# Changing a nanobody against a bacterial FeoA-like protein

The target was a bacterial ferrous iron transporter FeoA-like domain-containing protein.

Target sequence: MNRAAIAAISLDQLPNHQWATVLEVSRPEEAEVRDLVLRLTEIGFVPGEMVRIVATGVPNREPLAVRLGHTTFALRRHEAALVRVLPGATHHG

Starting nanobody, numbered sequentially along the chain: QVQLVESGGGVVQPGRSLRLSCAASGSISSLDDMGWYRQAPGKQRELVASIEIGDSTTNYADSVKGRFTISRDNSKNTMYLQMNSLKPEDTAVYYCYAFRFPSSSGSITKPYEYWGQGTQVTVSS

In silico complex, binder last:
Amino acid sequence: MNRAAIAAISLDQLPNHQWATVLEVSRPEEAEVRDLVLRLTEIGFVPGEMVRIVATGVPNREPLAVRLGHTTFALRRHEAALVRVLPGATHHG
Amino acid sequence: QVQLVESGGGVVQPGRSLRLSCAASGSISSLDDMGWYRQAPGKQRELVASIEIGDSTTNYADSVKGRFTISRDNSKNTMYLQMNSLKPEDTAVYYCYAFRFPSSSGSITKPYEYWGQGTQVTVSS
């Protein structure tokens, strides 16, 4: 087992059905992306929340069905890419 | 609106097999994902197995890999869970689950989720 290989990734890169913990939502300066960042934060993508991808669309693995707490949201890949996560169960889920 | 009805649960001895069925009222080819969750007394509902409808990709919980097989028969509008080498820890209510992305491409949307009422599986000597 190699604990040193666990690194933060963007949510769109998380394998299906693997739990992860939200670290942050990235904040680019563009105004269109700022509204999206606010929405992601408002629905619960905040540090410490547990997430898991439960399904994905074809052919491009888009959209992603993301379980956030007890609610599932469908995100496009560019939306999920704004969420940084730490793979694995770092807290008892 | 899709309705899901599970069947095939029962009481069996350890080491035996069961096959669960999930019949859908609508075409399963219109769904994006189907699968099985289970809930043992006092525990949270957990994913057991799923199948992505578009490309038939399957996923299994580590605790059931090599013992359980998810499959589907589109002509019968039915999904199956073959459960071999059953163990007492497999005792739970098993729920059929299905998922569909909304047809519109809005930003950050809620998908349609469908749940069956559950079927009891009890593995005991």

All structures and all gains or losses in binding were computed, and none was checked by experiment.

## Step 1: N59L and P111E

Changing the nanobody by N59L and P111E was predicted to destabilize the complex. Asn59, in CDR2, had rested against the target's His17, and Pro111, in CDR3, against its Thr72 and Phe73. A charged glutamate may have suited that aromatic neighbor poorly, but the variant could not be placed reliably and either change could have been responsible. The starting sequence remained the working design.

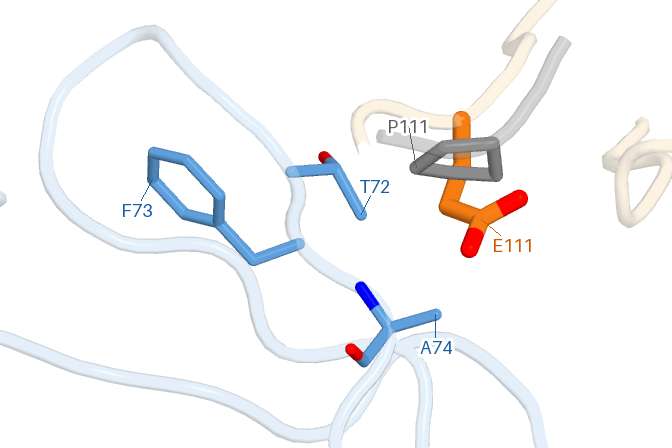
P111E near target Thr72, Phe73 and Ala74, with the old side chain in gray, the new one in orange and the target's residues in blue. In every panel, a dashed line is a polar contact in that particular model; the text goes by what most predictions agree on, which may be fewer bonds.

## Step 2: S107R and P111T

With S107R and P111T, predicted affinity was lower. In CDR3, Ser107 had hydrogen-bonded to the target's Glu79 and, through a backbone bond, to Arg39. An arginine there might have been crowded or repelled by Arg39, although the binding geometry was uncertain and Pro111 had been replaced too. Neither change was kept.

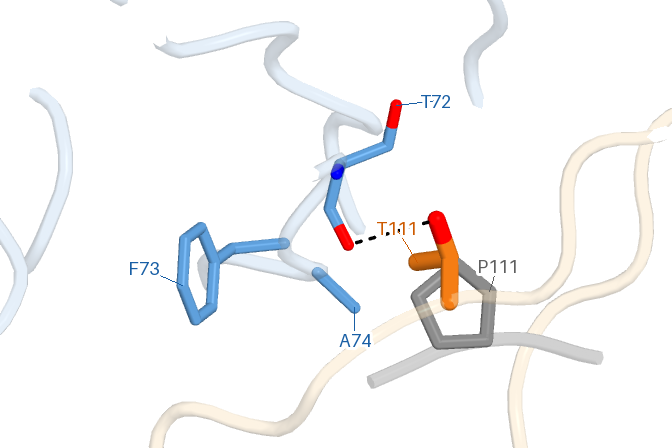
P111T beside target Thr72, Phe73 and Ala74.

## Step 3: G54V and E113Y

The pair G54V and E113Y ranked worse and was dropped. Gly54, in CDR2, had only grazed the target's Val58, whereas Glu113, in CDR3, had formed a salt bridge with its Arg67 and a hydrogen bond with Thr72. No dependable model emerged. Losing the charge seemed the likelier cause, though valine could also have strained the loop.

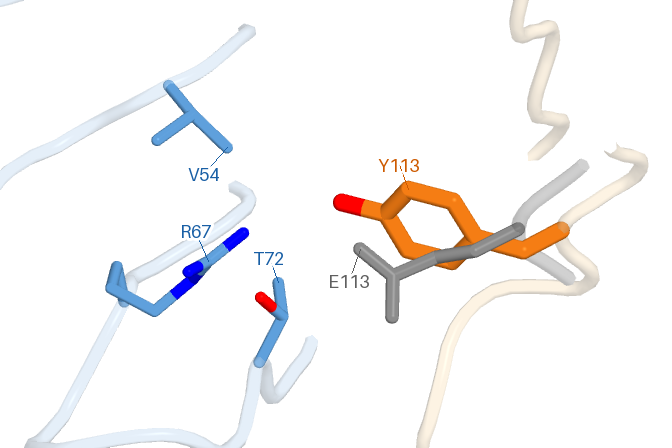
E113Y with target Val54, Arg67 and Thr72.

## Step 4: D32N, E52R and P111A

Together, D32N, E52R and P111A were predicted to stabilize the complex, and all three entered the working design. Ala111 stayed against the target's Thr72 and gained a backbone-to-backbone hydrogen bond with it, plausibly because alanine has the amide hydrogen that proline lacks. That hydrogen was probably not sufficient by itself, since glutamate and threonine also carry one.

In CDR2, Glu52 had hydrogen-bonded to the target's Asn16 and Thr56; Arg52 kept the Thr56 bond and lay against Val58. Residue 32, in CDR1, made no lasting contact in either form. The binder's Phe101, Pro102 and Lys110 picked up contacts with target Ala55, Ala74 and Thr71 respectively, while its Asp33 loosened from Ala55 and Ser50 lost a hydrogen bond to His17. The gain could not be assigned to any one change.

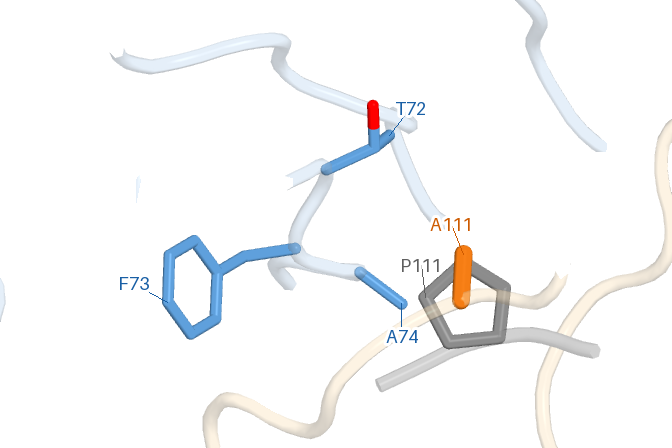
P111A next to target Thr72, Phe73 and Ala74.

## Step 5: T109Y

T109Y alone was predicted to be very harmful and was discarded. Thr109, in CDR3, had paired its backbone with that of the target's strand residue Ala74. Tyrosine could in principle make the same bond, so its bulk may have kept the chains apart, but the model was too uncertain to show this.

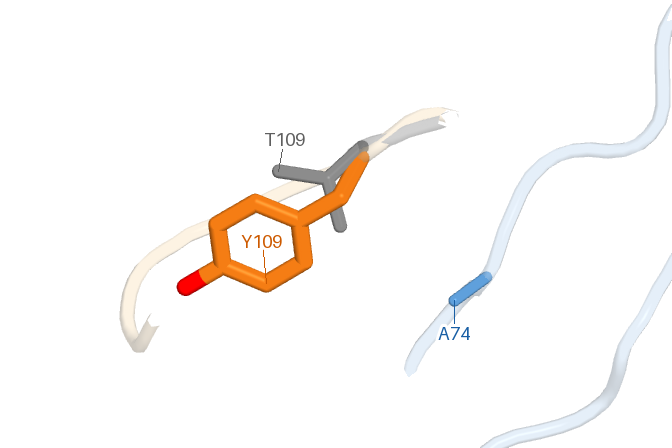
T109Y and target Ala74.

## Step 6: E113R

Predicted affinity fell sharply with E113R, which was not kept. The change put a positive charge where glutamate had paired with the target's Arg67, and the nanobody no longer docked convincingly. As a lone change, it gave good reason to think that the acidic side chain mattered.

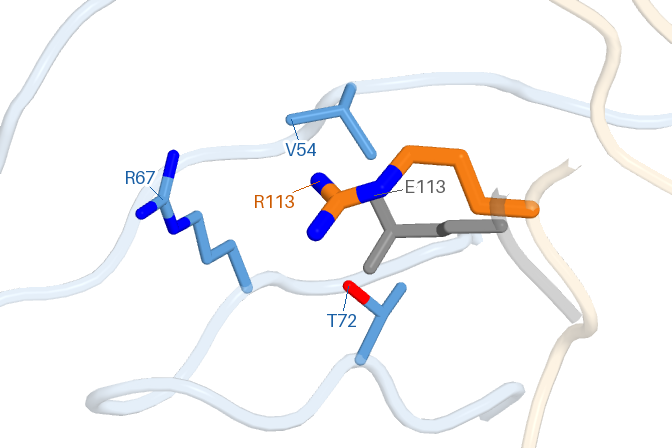
E113R among target Val54, Arg67 and Thr72.

## Step 7: K110P

K110P was predicted to be harmless but brought no gain, so the lysine stayed. This CDR3 residue had touched the target's Thr71 and Phe73, and proline retained only the Phe73 contact. Apparently neither the positive charge nor the reach to Thr71 was essential.

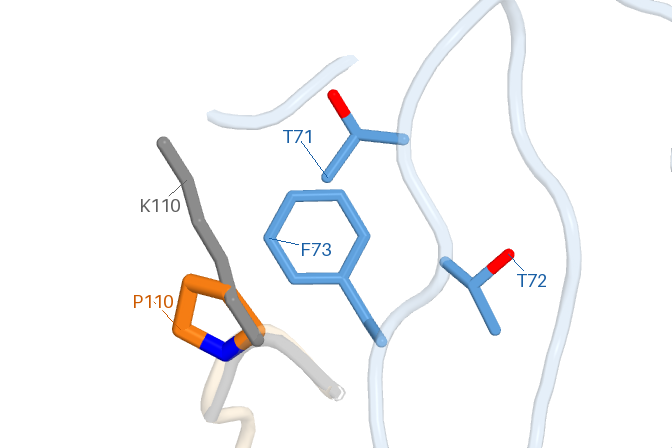
K110P alongside target Thr71, Thr72 and Phe73.

## Step 8: F101L

F101L was predicted to destabilize the complex severely and was rejected. The ring of Phe101, in CDR3, had covered the target's Ala55, Thr56, Gly57, Pro63, Ala65 and Ala74. Such small residues leave an open surface that suits a broad, flat side chain. Leucine probably could not cover it, although no trustworthy arrangement was obtained.

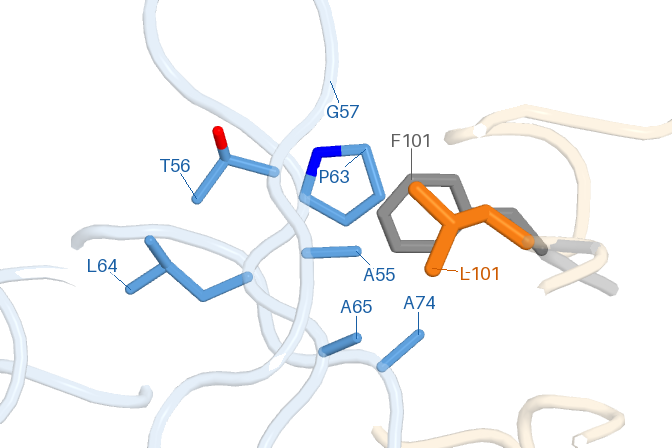
F101L over target Ala55, Thr56, Gly57, Pro63, Leu64, Ala65 and Ala74.

## Step 9: S50E

With S50E the design ranked about the same, and the serine was retained. Ser50, in CDR2, had hardly reached the target's His17, while glutamate both lay against it and hydrogen-bonded to it. The binder's Asn59 lost its own His17 contact, so one interaction may simply have replaced another.

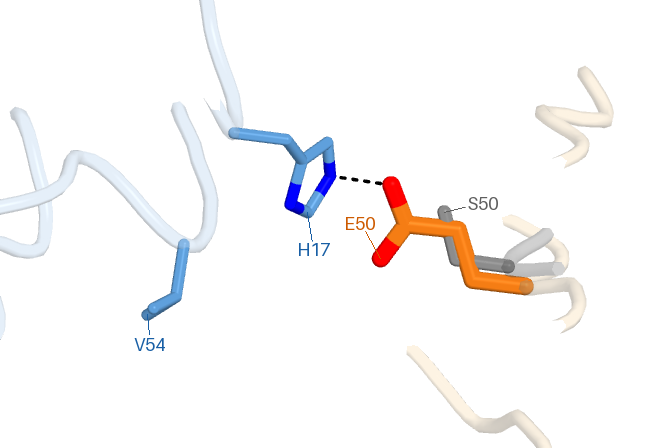
S50E near target His17 and Val54.

## Step 10: R52E and S107G

Combining R52E with S107G gave much lower predicted affinity, and both were dropped. The first removed the arginine that had met the target's Thr56 and Val58; the second removed the hydroxyl available to its Glu79 and probably loosened CDR3. The binding mode became unclear. The starting design had accommodated Glu52, which cast some suspicion on the glycine without isolating it.

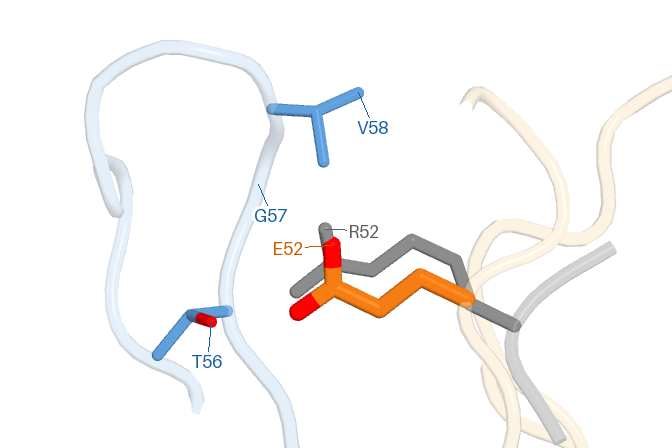
R52E with target Thr56, Gly57 and Val58.

## Step 11: D33M, P102M and K110N

The set D33M, P102M and K110N ranked far worse and was not adopted. Asp33, in CDR1, had only brushed the target's Ala55, while Pro102 had rested on its Ala74 and Lys110 on Thr71 and Phe73. Losing the proline may have relaxed the shape of CDR3, but without a reliable structure the causes could not be separated.

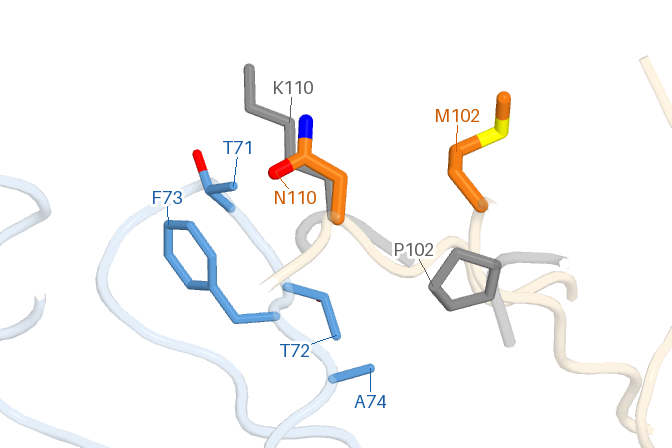
K110N and P102M near target Thr71, Thr72, Phe73 and Ala74.

## Step 12: N59G, I108L and K110F

N59G, I108L and K110F were jointly predicted to be very harmful and were discarded. Ile108, in CDR3, had nestled against Leu36, Arg39 and Leu40 of a target helix, with a backbone hydrogen bond to Arg39. Leucine branches differently and may have fitted less well. However, glycine also removed the side chain facing target His17, phenylalanine added bulk beside Phe73, and the complex could not be modelled with confidence.

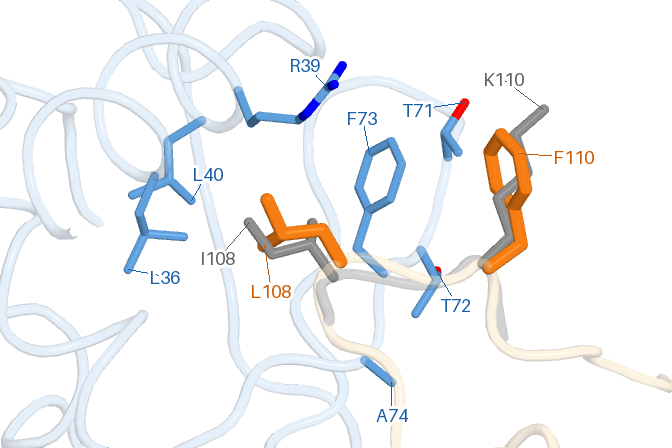
I108L and K110F with target Leu36, Arg39, Leu40, Thr71, Thr72, Phe73 and Ala74.

## Step 13: N59H and E113N

Predicted affinity was far lower with N59H and E113N, so the working design stood. Asparagine can form hydrogen bonds but cannot replace glutamate's salt bridge to the target's Arg67. The result agreed with the earlier replacements of Glu113, though the placement was uncertain and the new histidine facing target His17 may have contributed.

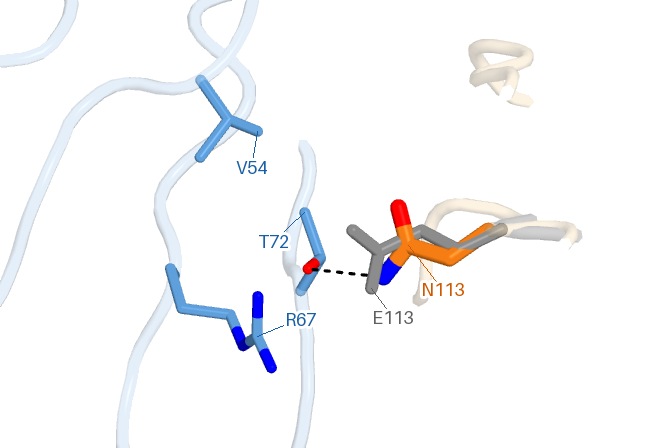
E113N beside target Val54, Arg67 and Thr72.

## Step 14: S107T and T109S

S107T with T109S was predicted to destabilize the complex greatly, and neither was kept. Ser109 preserved the backbone pairing with the target's Ala74, but Thr107 lost serine's hydrogen bonds to Arg39 and Glu79. The binder's Ile108 gained contact with target Ile43 while losing its side-chain contact with Arg39, and framework Leu47 left His17. This suggested that an extra methyl group at 107 displaced the loop, although T109S was never tested separately.

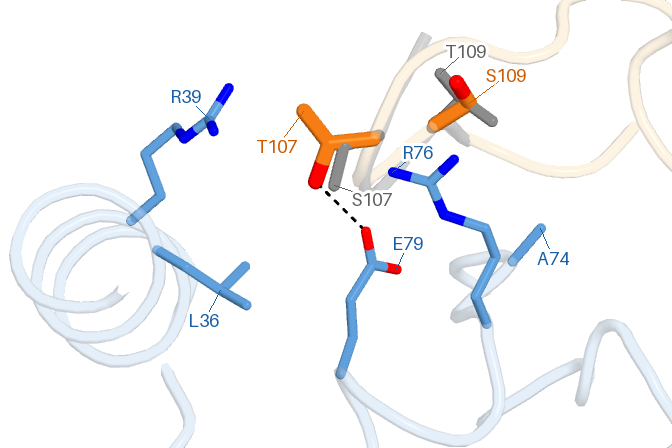
S107T and T109S with target Leu36, Arg39, Ala74, Arg76 and Glu79.

## Step 15: F101I

F101I ranked worse and was set aside. Isoleucine still reached the target's Pro63, Ala65 and Ala74 but not Ala55, Thr56 or Gly57, and the binder's Pro102 lost its contact with Ala74. As with leucine, a smaller aliphatic side chain seemed unable to stand in for the ring.

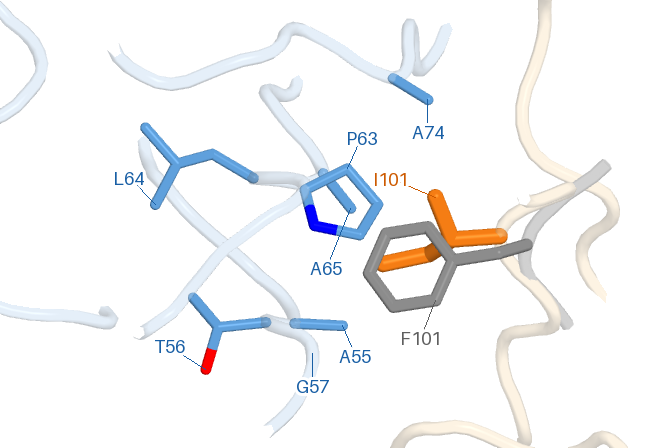
F101I over target Ala55, Thr56, Gly57, Pro63, Leu64, Ala65 and Ala74.

## Step 16: P102I

P102I was predicted to be harmful, so the proline stayed. Isoleucine did not hold proline's contact with the target's Ala74, and the nanobody shifted. Its Asp33, Tyr37 and Arg45 found new partners in target Val58, Asn16 and His17 respectively, but Arg52 lost its bond to Thr56, and Leu47 and Asn59 came away from His17. Proline's rigidity may therefore have helped to position the whole binder.

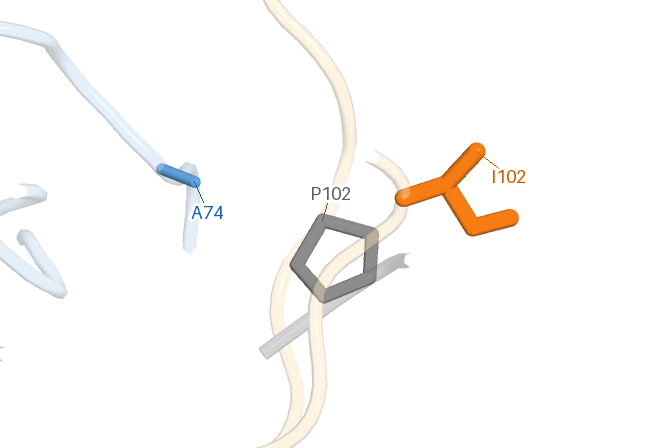
P102I and target Ala74.

## Step 17: F99V

Predicted affinity was higher with F99V, which joined the working design. In CDR3, Phe99 had lain against the target's Ala55 and Ala65, whereas valine met Val54 and Ala55. The smaller side chain may have let neighboring loops approach: the binder's Asn32 gained a hydrogen bond to the target's Thr56 backbone, Asp33 settled against Ala55, and Asp55 against Val58. These gains apparently outweighed the contacts lost between Asn59 and target His17 and between Phe101 and target Ala74.

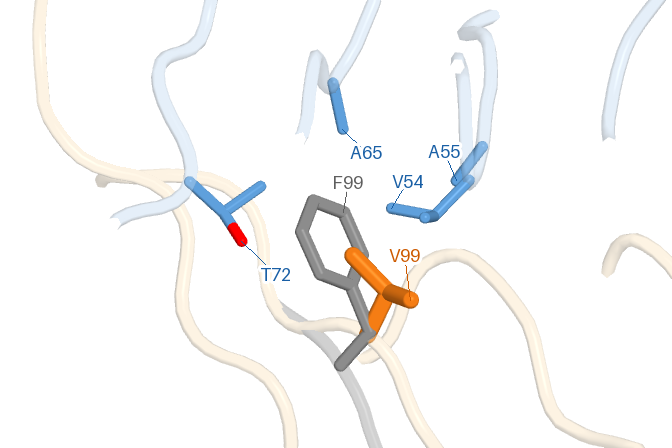
F99V near target Val54, Ala55, Ala65 and Thr72.

## Step 18: D33T and S50V

D33T and S50V together were predicted to be helpful and were both carried forward. Val50 lay against the target's His17, which serine had scarcely reached, and the binder's Asn59 regained its contact with that ring. Thr33 only skimmed target Val54 and Ala55, where aspartate had sat against Ala55. Nonpolar contact with His17 or removal of a charge beside a hydrophobic patch could each have explained the gain.

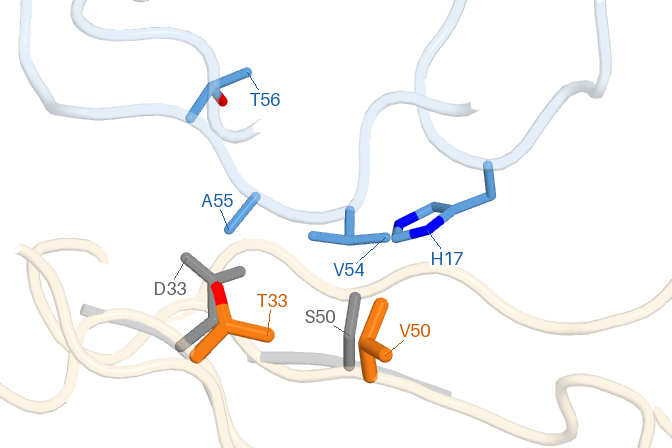
D33T and S50V with target His17, Val54, Ala55 and Thr56.

## Step 19: F101W, S107I and A111S

The combination of F101W, S107I and A111S ranked far worse and was dropped. Tryptophan enlarged the ring over the target's Ala55, Thr56, Gly57 and Pro63, isoleucine removed the hydroxyl facing Glu79, and serine added a polar group against Thr72. Any of these could have disturbed CDR3, and no credible binding geometry was found to distinguish them.

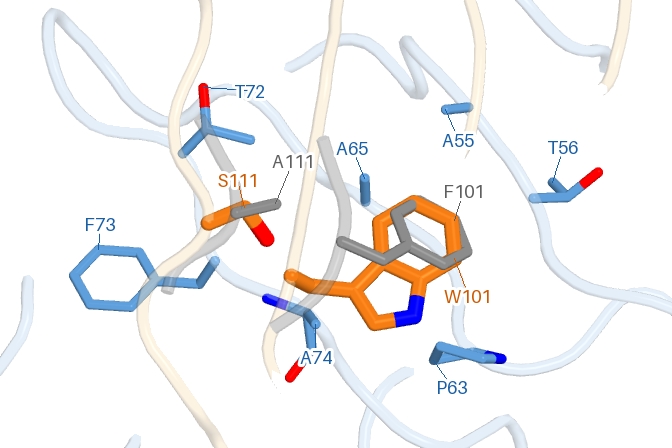
F101W and A111S with target Ala55, Thr56, Pro63, Ala65, Thr72, Phe73 and Ala74.

## The final design

The best design was that of step 18, carrying D32N, D33T, S50V, E52R, F99V and P111A. Its predicted affinity was far higher than the starting nanobody's, and its interface was modelled with confidence.

Final sequence: QVQLVESGGGVVQPGRSLRLSCAASGSISSLNTMGWYRQAPGKQRELVAVIRIGDSTTNYADSVKGRFTISRDNSKNTMYLQMNSLKPEDTAVYYCYAVRFPSSSGSITKAYEYWGQGTQVTVSS

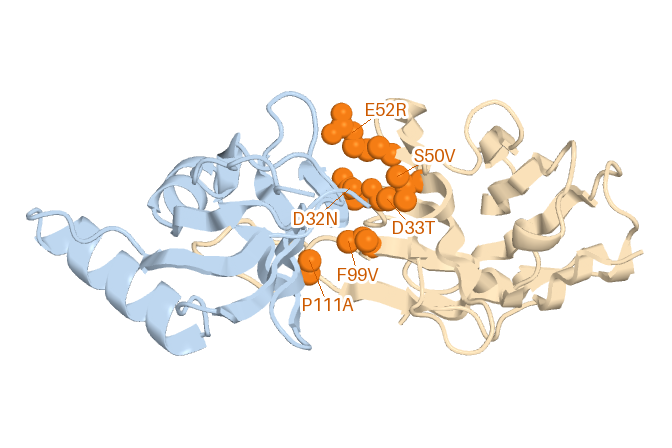
The whole final complex, with the target in pale blue, the binder in pale orange and the side chains that differ from the start as orange spheres.

## What the predictions favored

The predictions favored a binder whose CDR3 ran along the target's strand from Thr72 to Ala74, pairing backbones through a compact Thr109 and a small Ala111. On one side, acidic Glu113 met the target's Arg67. On the other, small, polar Ser107 bonded to its Arg39 and Glu79, while hydrophobic Ile108 sat against Leu36, Arg39, Leu40 and Leu75. The evidence for positions 107, 108 and 111 came only from combined changes.

The target's surface around Ala55 and Pro63 was best served by the flat ring of Phe101, flanked by a rigid Pro102 and a small hydrophobic Val99. At the edges, the best model had Asn32 and Arg52 bonding to target Thr56, an uncharged residue at 33, and Leu47, Val50 and Asn59 against target His17. Positions 50 and 110 each tolerated quite different chemistry.

The predictions argued against removing or reversing the charge at 113, putting a bulky ring at 109, exchanging Phe101 for an aliphatic residue and giving up Pro102. More tentatively, they disfavored any replacement of Ser107 and polar side chains at 111.